Minibinder variants against an Actinomycetes MarR family regulator

The target is a DNA-binding MarR family transcriptional regulator from Actinomycetes.

Target sequence: MFNPGMLGVVSDDDIPWLTCEETRGWVHLVGALMALPPTIDAQLKRDAGLNFFEYSILAELSMSPGRTRQMRLLAQLANGSQSRLSHAVQRLEKFGWVQRRACPTENRAVEAVLTDSGMAKVVETAPGHVREVRRTVIDVLSPQELEQLQQICRKVLAATSPQTLDVIDHVPPPSDAQCGSPEA

Starting binder sequence: GKTFSEQLTEMAREKLEAFKATPSFSGLTEEQIDKIVEILEKMNEEQLMQMNMLFSELYITKL

Predicted structure:
Amino acid sequence: MFNPGMLGVVSDDDIPWLTCEETRGWVHLVGALMALPPTIDAQLKRDAGLNFFEYSILAELSMSPGRTRQMRLLAQLANGSQSRLSHAVQRLEKFGWVQRRACPTENRAVEAVLTDSGMAKVVETAPGHVREVRRTVIDVLSPQELEQLQQICRKVLAATSPQTLDVIDHVPPPSDAQCGSPEA
Amino acid sequence: GKTFSEQLTEMAREKLEAFKATPSFSGLTEEQIDKIVEILEKMNEEQLMQMNMLFSELYITKL
Repeated sequence: MFNPGMLGVVSDDDIPWLTCEETRGWVHLVGALMALPPTIDAQLKRDAGLNFFEYSILAELSMSPGRTRQMRLLAQLANGSQSRLSHAVQRLEKFGWVQRRACPTENRAVEAVLTDSGMAKVVETAPGHVREVRRTVIDVLSPQELEQLQQICRKVLAATSPQTLDVIDHVPPPSDAQCGSPEA
Repeated sequence: GKTFSEQLTEMAREKLEAFKATPSFSGLTEEQIDKIVEILEKMNEEQLMQMNMLFSELYITKL
């Protein structure tokens, strides 16, 4: 009886390697996760002259009180990178969509403010973004496949970020109100 | 002062309040927002940044 450890060889039997079918599933998931972000970026750049990060900054400001946010908090969109954020905001300022100003309530703090032109840009850009989400994901799936995708993602979220799943479950589904309805 | 996590939670609450102002999310109540905020208060900074980005995407697909 030989011991693989005595020969300097570590046995594969203790490693839960993926099977062929499991590997096919994993590779498709990774491929989709790697392809979707640059695809969305390219559509926004082509159609609106923005990348997704720049559009996310405008959208964030549009939801902020007074269309204003301290740069430090806005940097959360750049995973805390003040440098990346500052470069993006400078470009958005060049187009007139954002202005920076000194924060009136906190010394040495800078705020970013969405201009009226910037708000118009957010609104104008949204339909193209939605059409690309449809082209790449929503319209290539049957209703049954989309429901299956939801259930698959719920299982993955339960394993990776159960608190995220809890939040999603507490947000009611949006209504499909028609354009020009009494609520609009 | 407020910690960075507390500021990120307030940021996320502000997005939920903005959702209430839109026709697509008019069914969202203050009680539901309060429950969501209780969950957010238990998240770390990375989770809170991810939630803020998720809310922004939800908003821009229903403008």

None of these binders has been made or assayed; all structures and binding outcomes are predictions.

The first variant carries Met43→His, Met49→Ser and Thr61→Tyr. In the starting binder, Met43 rests on target Gln163, Met49 meets target Gln76, and Thr61 grazes target His129 and Val130. The variant is predicted to engage the target far less strongly than the start, which remains the current lead. No reliable bound arrangement emerges, so contacts cannot explain the loss.

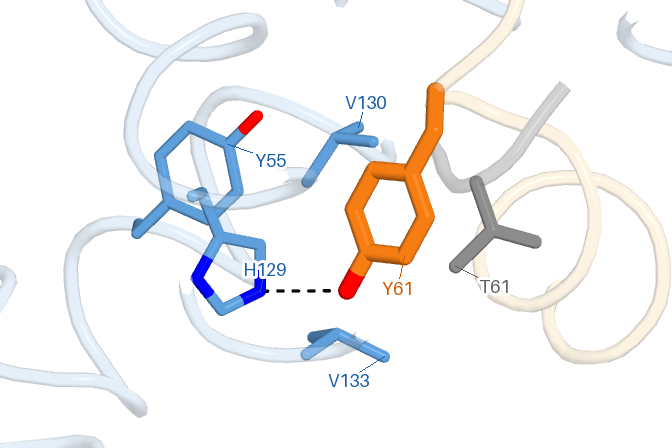
Thr61→Tyr, with the old side chain gray, the new one orange, and target Tyr55, His129, Val130 and Val133 blue. Here and below, any dashes link polar atoms that lie close in one sampled model; the description keeps to bonds found in a majority of the models.

Phe4→Leu and Phe25→Trp replace binder rings lying against target Leu73 and Pro174, respectively. The modelled binder now binds far more readily and becomes the current lead, carrying both replacements forward. Leu4 meets target Gln76, and Trp25 spans target Val171 and Pro174, although binder Met11 and Ile36 lose some packing. The broader indole may cover this nonpolar target loop better, but neither replacement is tried alone.

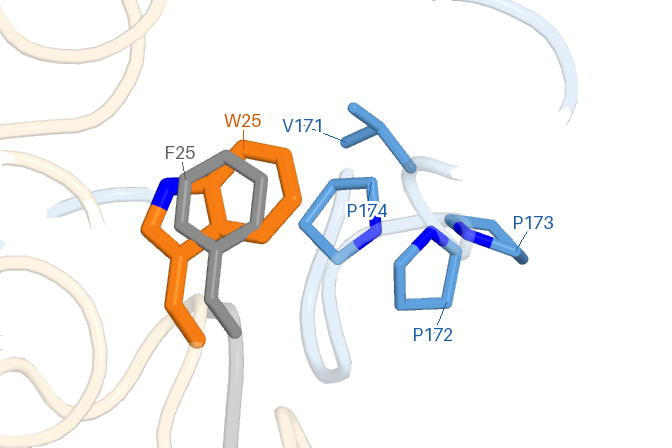
Phe25→Trp beside target Val171, Pro172, Pro173 and Pro174.

Next come Met11→Arg, Lys15→Ser and Gln32→His. Binder Met11 touches target Glu60 and Leu73, Lys15 forms a salt bridge with that glutamate and touches target Met63, and Gln32 meets target Pro172. This variant is predicted to bind less tightly than the current lead. Arg11 takes over the salt bridge, Ser15 only brushes Met63, and His32 stays on Pro172. Arginine may not fully compensate for the lysine, which supplies both charge and packing.

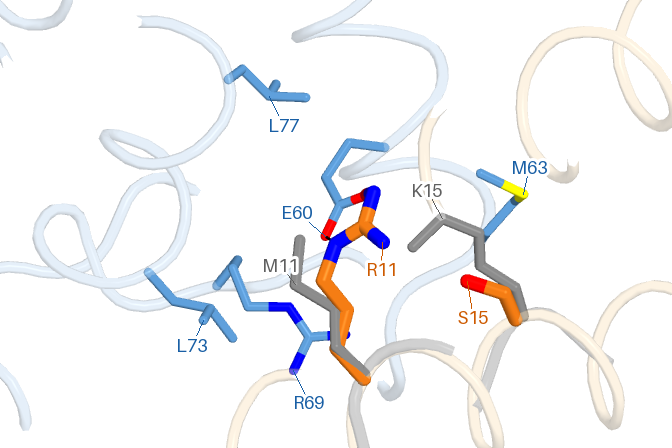
Met11→Arg and Lys15→Ser near target Glu60, Met63 and Arg69.

Glu14→Trp and Glu57→Leu remove two binder acids. Glu14 lies against target Pro65 and pairs with target Arg69, while Glu57 hydrogen-bonds to target His129. In simulations, the variant is predicted to bind less favorably than the current lead. Trp14 keeps Pro65 and Leu57 finds target Phe52, but nonpolar packing probably fails to repay the lost polar interactions.

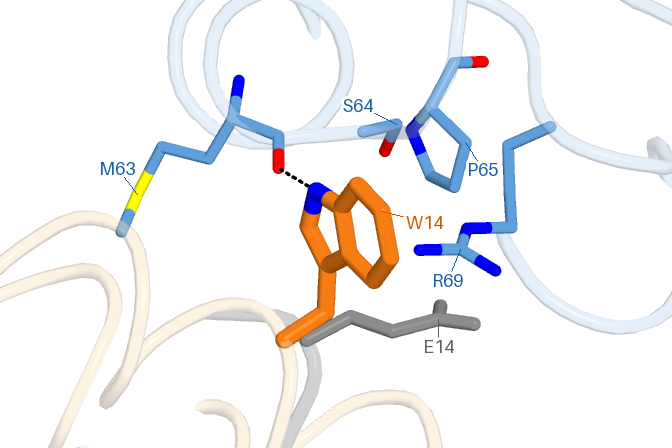
Glu14→Trp with target Met63, Ser64, Pro65 and Arg69.

Glu14→Leu and Glu57→Ile change the same partners of target Arg69 and His129, alongside Leu63→Lys, where the binder's terminal leucine covers target Val122 and Ala126. The combination is predicted to weaken binding greatly. Leu14 retains only Pro65, Ile57 skims target Phe52, and Lys63 finds no lasting partner. Losing a hydrophobic anchor likely compounds the missing polar bonds.

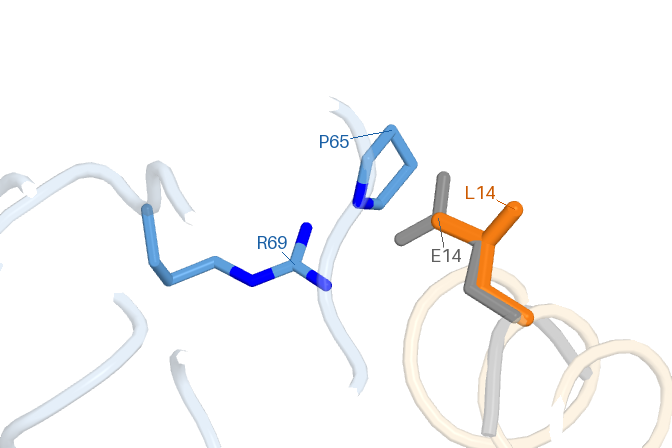
Glu14→Leu beside target Pro65 and Arg69.

Leu4→Ser, Trp25→His and Tyr59→Trp alter the binder's contacts with target Gln76, the Val171 and Pro174 pair, and Met63, respectively. Together they seem to diminish predicted affinity sharply. Trp59 keeps Met63 and adds a hydrogen bond to target Ser62, but Ser4 hardly reaches Gln76 and His25 has no stable contact. The smaller, more polar side chains probably bury too little surface.

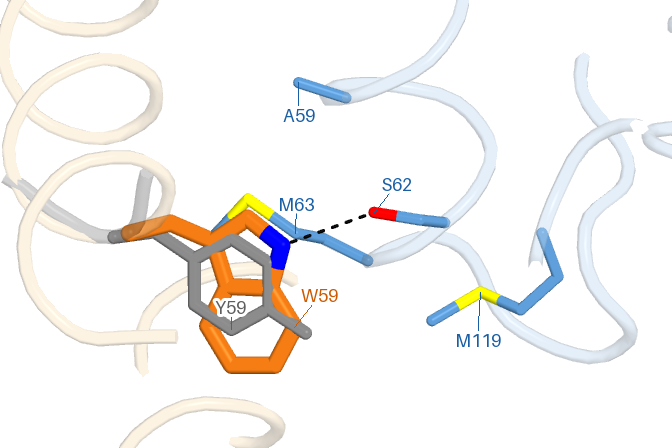
Tyr59→Trp among target Ala59, Ser62, Met63 and Met119.

Lys42→Asn and Leu63→Val follow. Binder Lys42 makes a backbone hydrogen bond to target Gln163, and Leu63 sits on target Val122 and Ala126. The modelled variant engages the target far less strongly than the current lead. Asn42 preserves the hydrogen bond, whereas Val63 makes no consistent contact, suggesting that valine is too short for this patch.

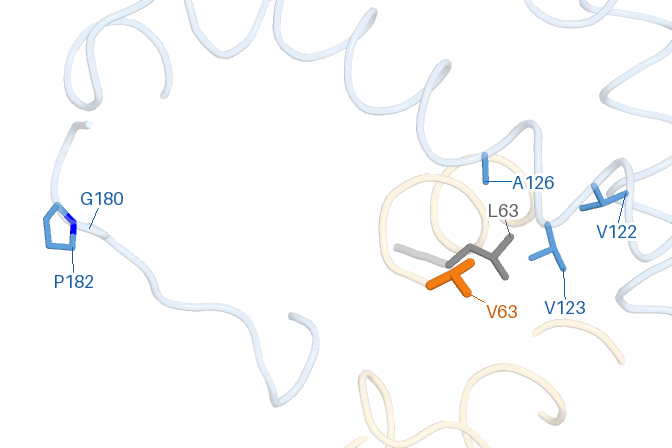
Leu63→Val near target Val122, Val123 and Ala126.

Another variant combines Gln7→Arg, Lys15→Leu and Pro23→Gly. Binder Gln7 grazes target Arg72 and Leu73, and Lys15 pairs with target Glu60. Binder Pro23 touches target Pro182 and makes a backbone hydrogen bond to target Ser175. The binder is now expected to bind far less readily. Its placement is uncertain, so a lost salt bridge or a looser loop is only conjecture.

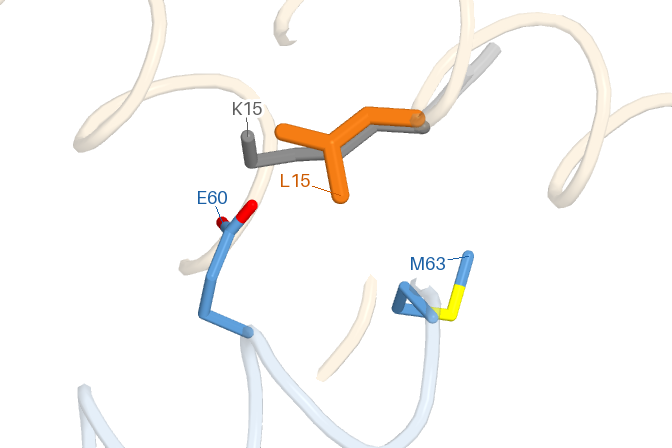
Lys15→Leu with target Glu60 and Met63.

Ile39→Val and Leu58→Gln affect the binder's second and third helices. Ile39 nestles against target Asp166, Val167 and His170, while Leu58 just reaches target Val171. The variant is computed to bind far less tightly than the current lead. Val39 trades His170 for target Gln163, Gln58 remains marginal, and binder Pro23 loses its hydrogen bond. Shortening one nonpolar side chain and making another polar may loosen local packing.

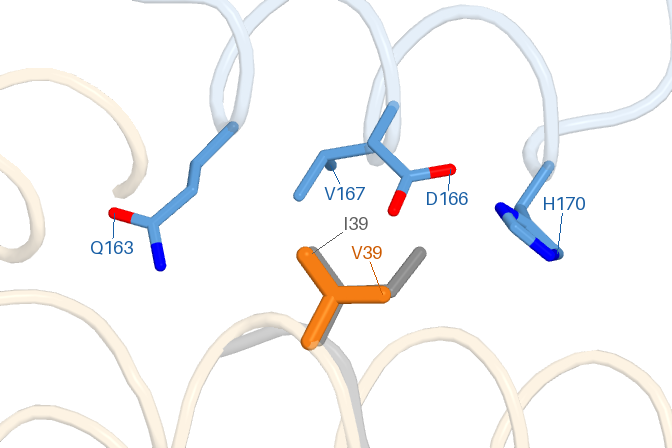
Ile39→Val beside target Gln163, Asp166, Val167 and His170.

Met43→Leu and Lys62→Tyr replace binder residues resting on target Gln163 and Pro174. In simulations, this variant is predicted to bind about as favorably as the current lead, and it is not carried forward. Both new side chains keep those partners. Packing gained by binder Leu8 and Leu40 may offset contacts lost by binder Pro23, Trp25 and Gln32.

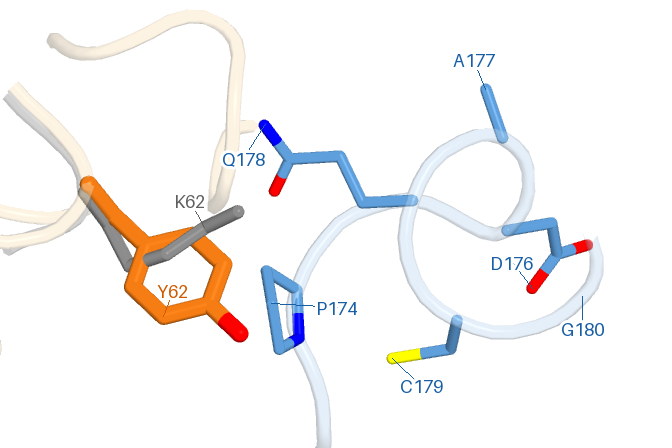
Lys62→Tyr near target Pro174, Asp176 and Ala177.

Leu8→Ile, Lys15→Tyr and Lys62→Trp change the binder's partners for target Gln76, the Glu60 and Met63 pair, and Pro174, respectively. The set is predicted to weaken binding severely. No dependable complex is available to interpret, although tyrosine could not preserve the salt bridge to Glu60.

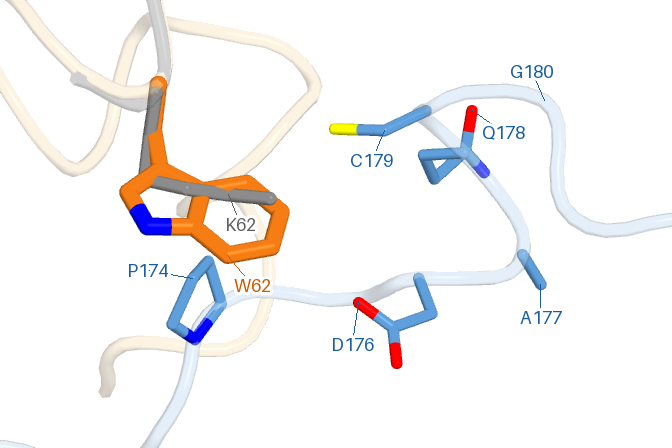
Lys62→Trp near target Pro174, Asp176 and Ala177.

Met11→Arg and Gln32→His return with Glu14→Gln. Binder Met11 contacts target Glu60 and Leu73, Gln32 target Pro172, and Glu14 target Pro65 and Arg69. These replacements seem to diminish computed affinity greatly. Arg11 pairs with Glu60 but lies near the positive Arg69, to which Gln14 now hydrogen-bonds, while His32 keeps Pro172. Charge repulsion may contribute, as may contacts lost by binder Lys15, Lys42 and Ile60.

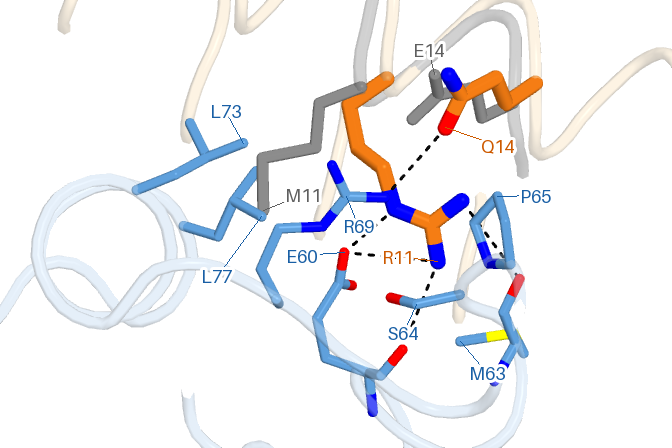
Met11→Arg and Glu14→Gln among target Glu60, Met63, Arg69 and Leu77.

Glu14→Gln is next paired with Tyr59→Lys. The binder's glutamate meets target Pro65 and Arg69, and its tyrosine leans on target Met63. The variant is predicted to engage the target far less strongly than the current lead. All these partners remain, with a hydrogen bond replacing the salt bridge. The contacts hardly explain so large a drop, though lysine may cover methionine less well than a ring does.

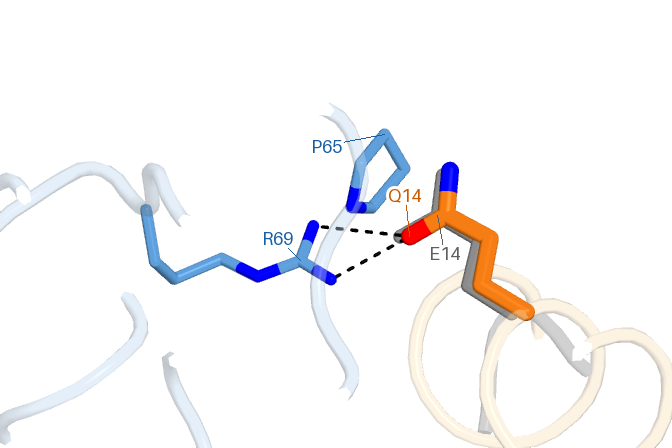
Glu14→Gln beside target Pro65 and Arg69.

Leu4→Phe and Glu14→Trp alter the binder's first helix, where Leu4 meets target Gln76 and Glu14 pairs with target Arg69. The binder is now predicted to bind less readily. Phe4 returns to target Leu73 and binder Met11 regains packing, but Trp14 touches only target Pro65. As in the earlier Trp14 variant, losing the polar link to Arg69 is a plausible cost.

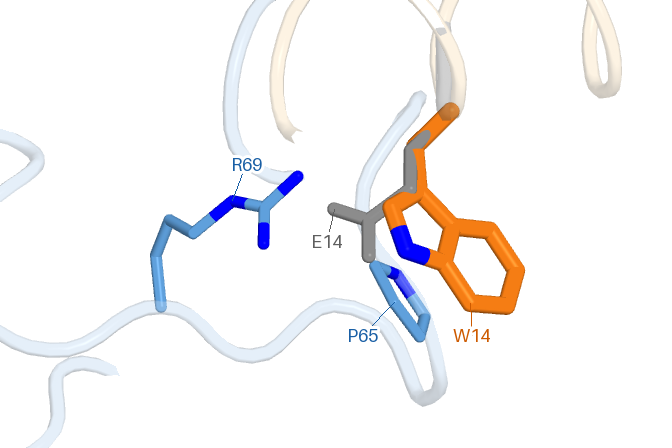
Glu14→Trp beside target Pro65 and Arg69.

Ser24→Val, Met51→Asn and Glu57→His come together. Binder Ser24 bonds through its backbone to target Ser175, Met51 covers target Thr164 and Val167, and Glu57 hydrogen-bonds to target His129. The variant is expected to bind far less tightly than the current lead. It cannot be placed reliably on the target, leaving the cause unresolved.

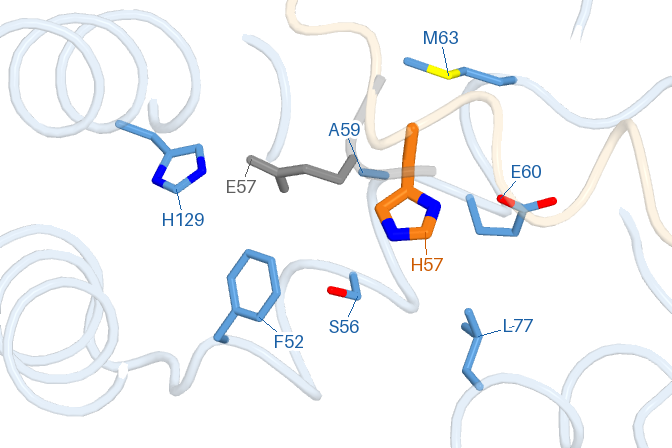
Glu57→His near target Phe52, Ser56, Glu60 and His129.

Glu14→His and Ser56→Ile replace the binder's partner for target Pro65 and Arg69 and a serine that only skims target Glu60 and Met63. In simulations, this variant is predicted to bind more favorably and becomes the current lead, with both replacements kept. His14 retains Pro65 and hydrogen-bonds to Arg69, while binder Ile56 settles against target Ser56 and Leu77. Isoleucine may fill underused space. The hydrogen bond alone is an unlikely explanation, since the Gln14 variants also make one.

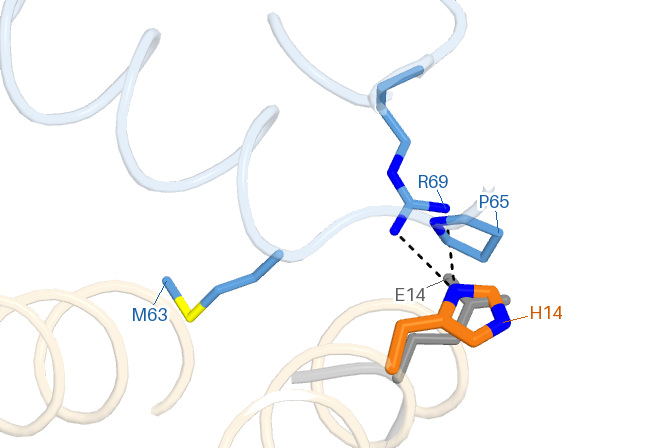
Glu14→His with target Met63, Pro65 and Arg69.

Gln32→His, Met49→Val and Lys62→Arg follow. Binder Gln32 touches target Pro172, Met49 target Gln76 and Asn79, and Lys62 target Pro174. The set is predicted to strengthen binding, and all three join the current lead. His32 keeps Pro172 and Val49 keeps Gln76, though binder Ile56 loses target Leu77. Arg62 stays on Pro174 and adds a hydrogen bond to the backbone of target Ser175. That bond may help, but its contribution is not isolated.

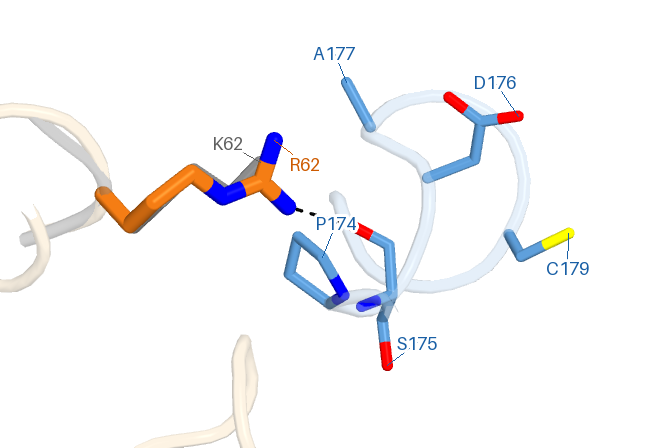
Lys62→Arg beside target Pro174, Ser175 and Asp176.

Tyr59→Thr and Thr61→Tyr change the binder's third helix, where Tyr59 lies on target Met63 and Thr61 brushes target His129 and Val130. The pair seems to diminish predicted affinity steeply. Thr59 still touches Met63 and Tyr61 reaches target Pro174, but binder Arg62 loses its hydrogen bond and binder Leu63 leaves target Ala126. The relocated bulk may displace the end of the helix.

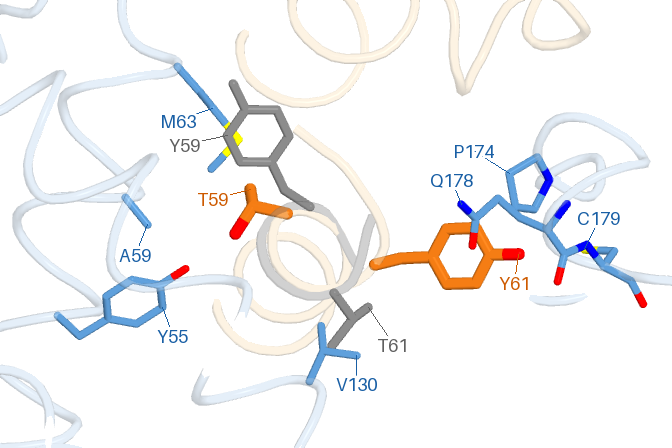
Thr61→Tyr and Tyr59→Thr among target Tyr55, Met63, Val130 and Pro174.

The best design overall carries Phe4→Leu, Glu14→His, Phe25→Trp, Gln32→His, Met49→Val, Ser56→Ile and Lys62→Arg. It is predicted to bind far better than the start, with a confidently modelled interface.

Final binder sequence: GKTLSEQLTEMARHKLEAFKATPSWSGLTEEHIDKIVEILEKMNEEQLVQMNMLFIELYITRL

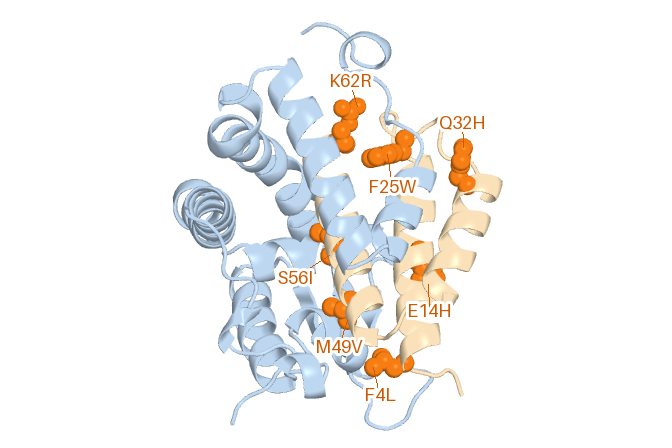
The whole final complex, with the target pale blue, the binder pale orange, and side chains that differ from the start as orange spheres.

The predictions favor broad nonpolar coverage of the target from Val167 to Pro174, supplied by binder Trp25, Ile36, Ile39, Met51, Leu54 and Phe55. Elsewhere on the binder they favor leucine at 4 against target Gln76, isoleucine at 56 against target Ser56, tyrosine at 59 over target Met63, and leucine at 63 reaching target Val122 and Ala126. The preferred polar links join binder Lys15 to target Glu60, His14 to target Arg69, Glu57 to target His129, and Arg62 to the backbone of target Ser175.

The predictions disfavor binders with arginine at 11, leucine or tryptophan at 14, or replacements for Lys15 and Glu57. They also disfavor small or polar substitutes at packing positions 4, 25, 39, 51, 59 and 63, and tyrosine at 61. Because every variant changes several residues, these preferences are inferred from combinations and are less certain for any single position.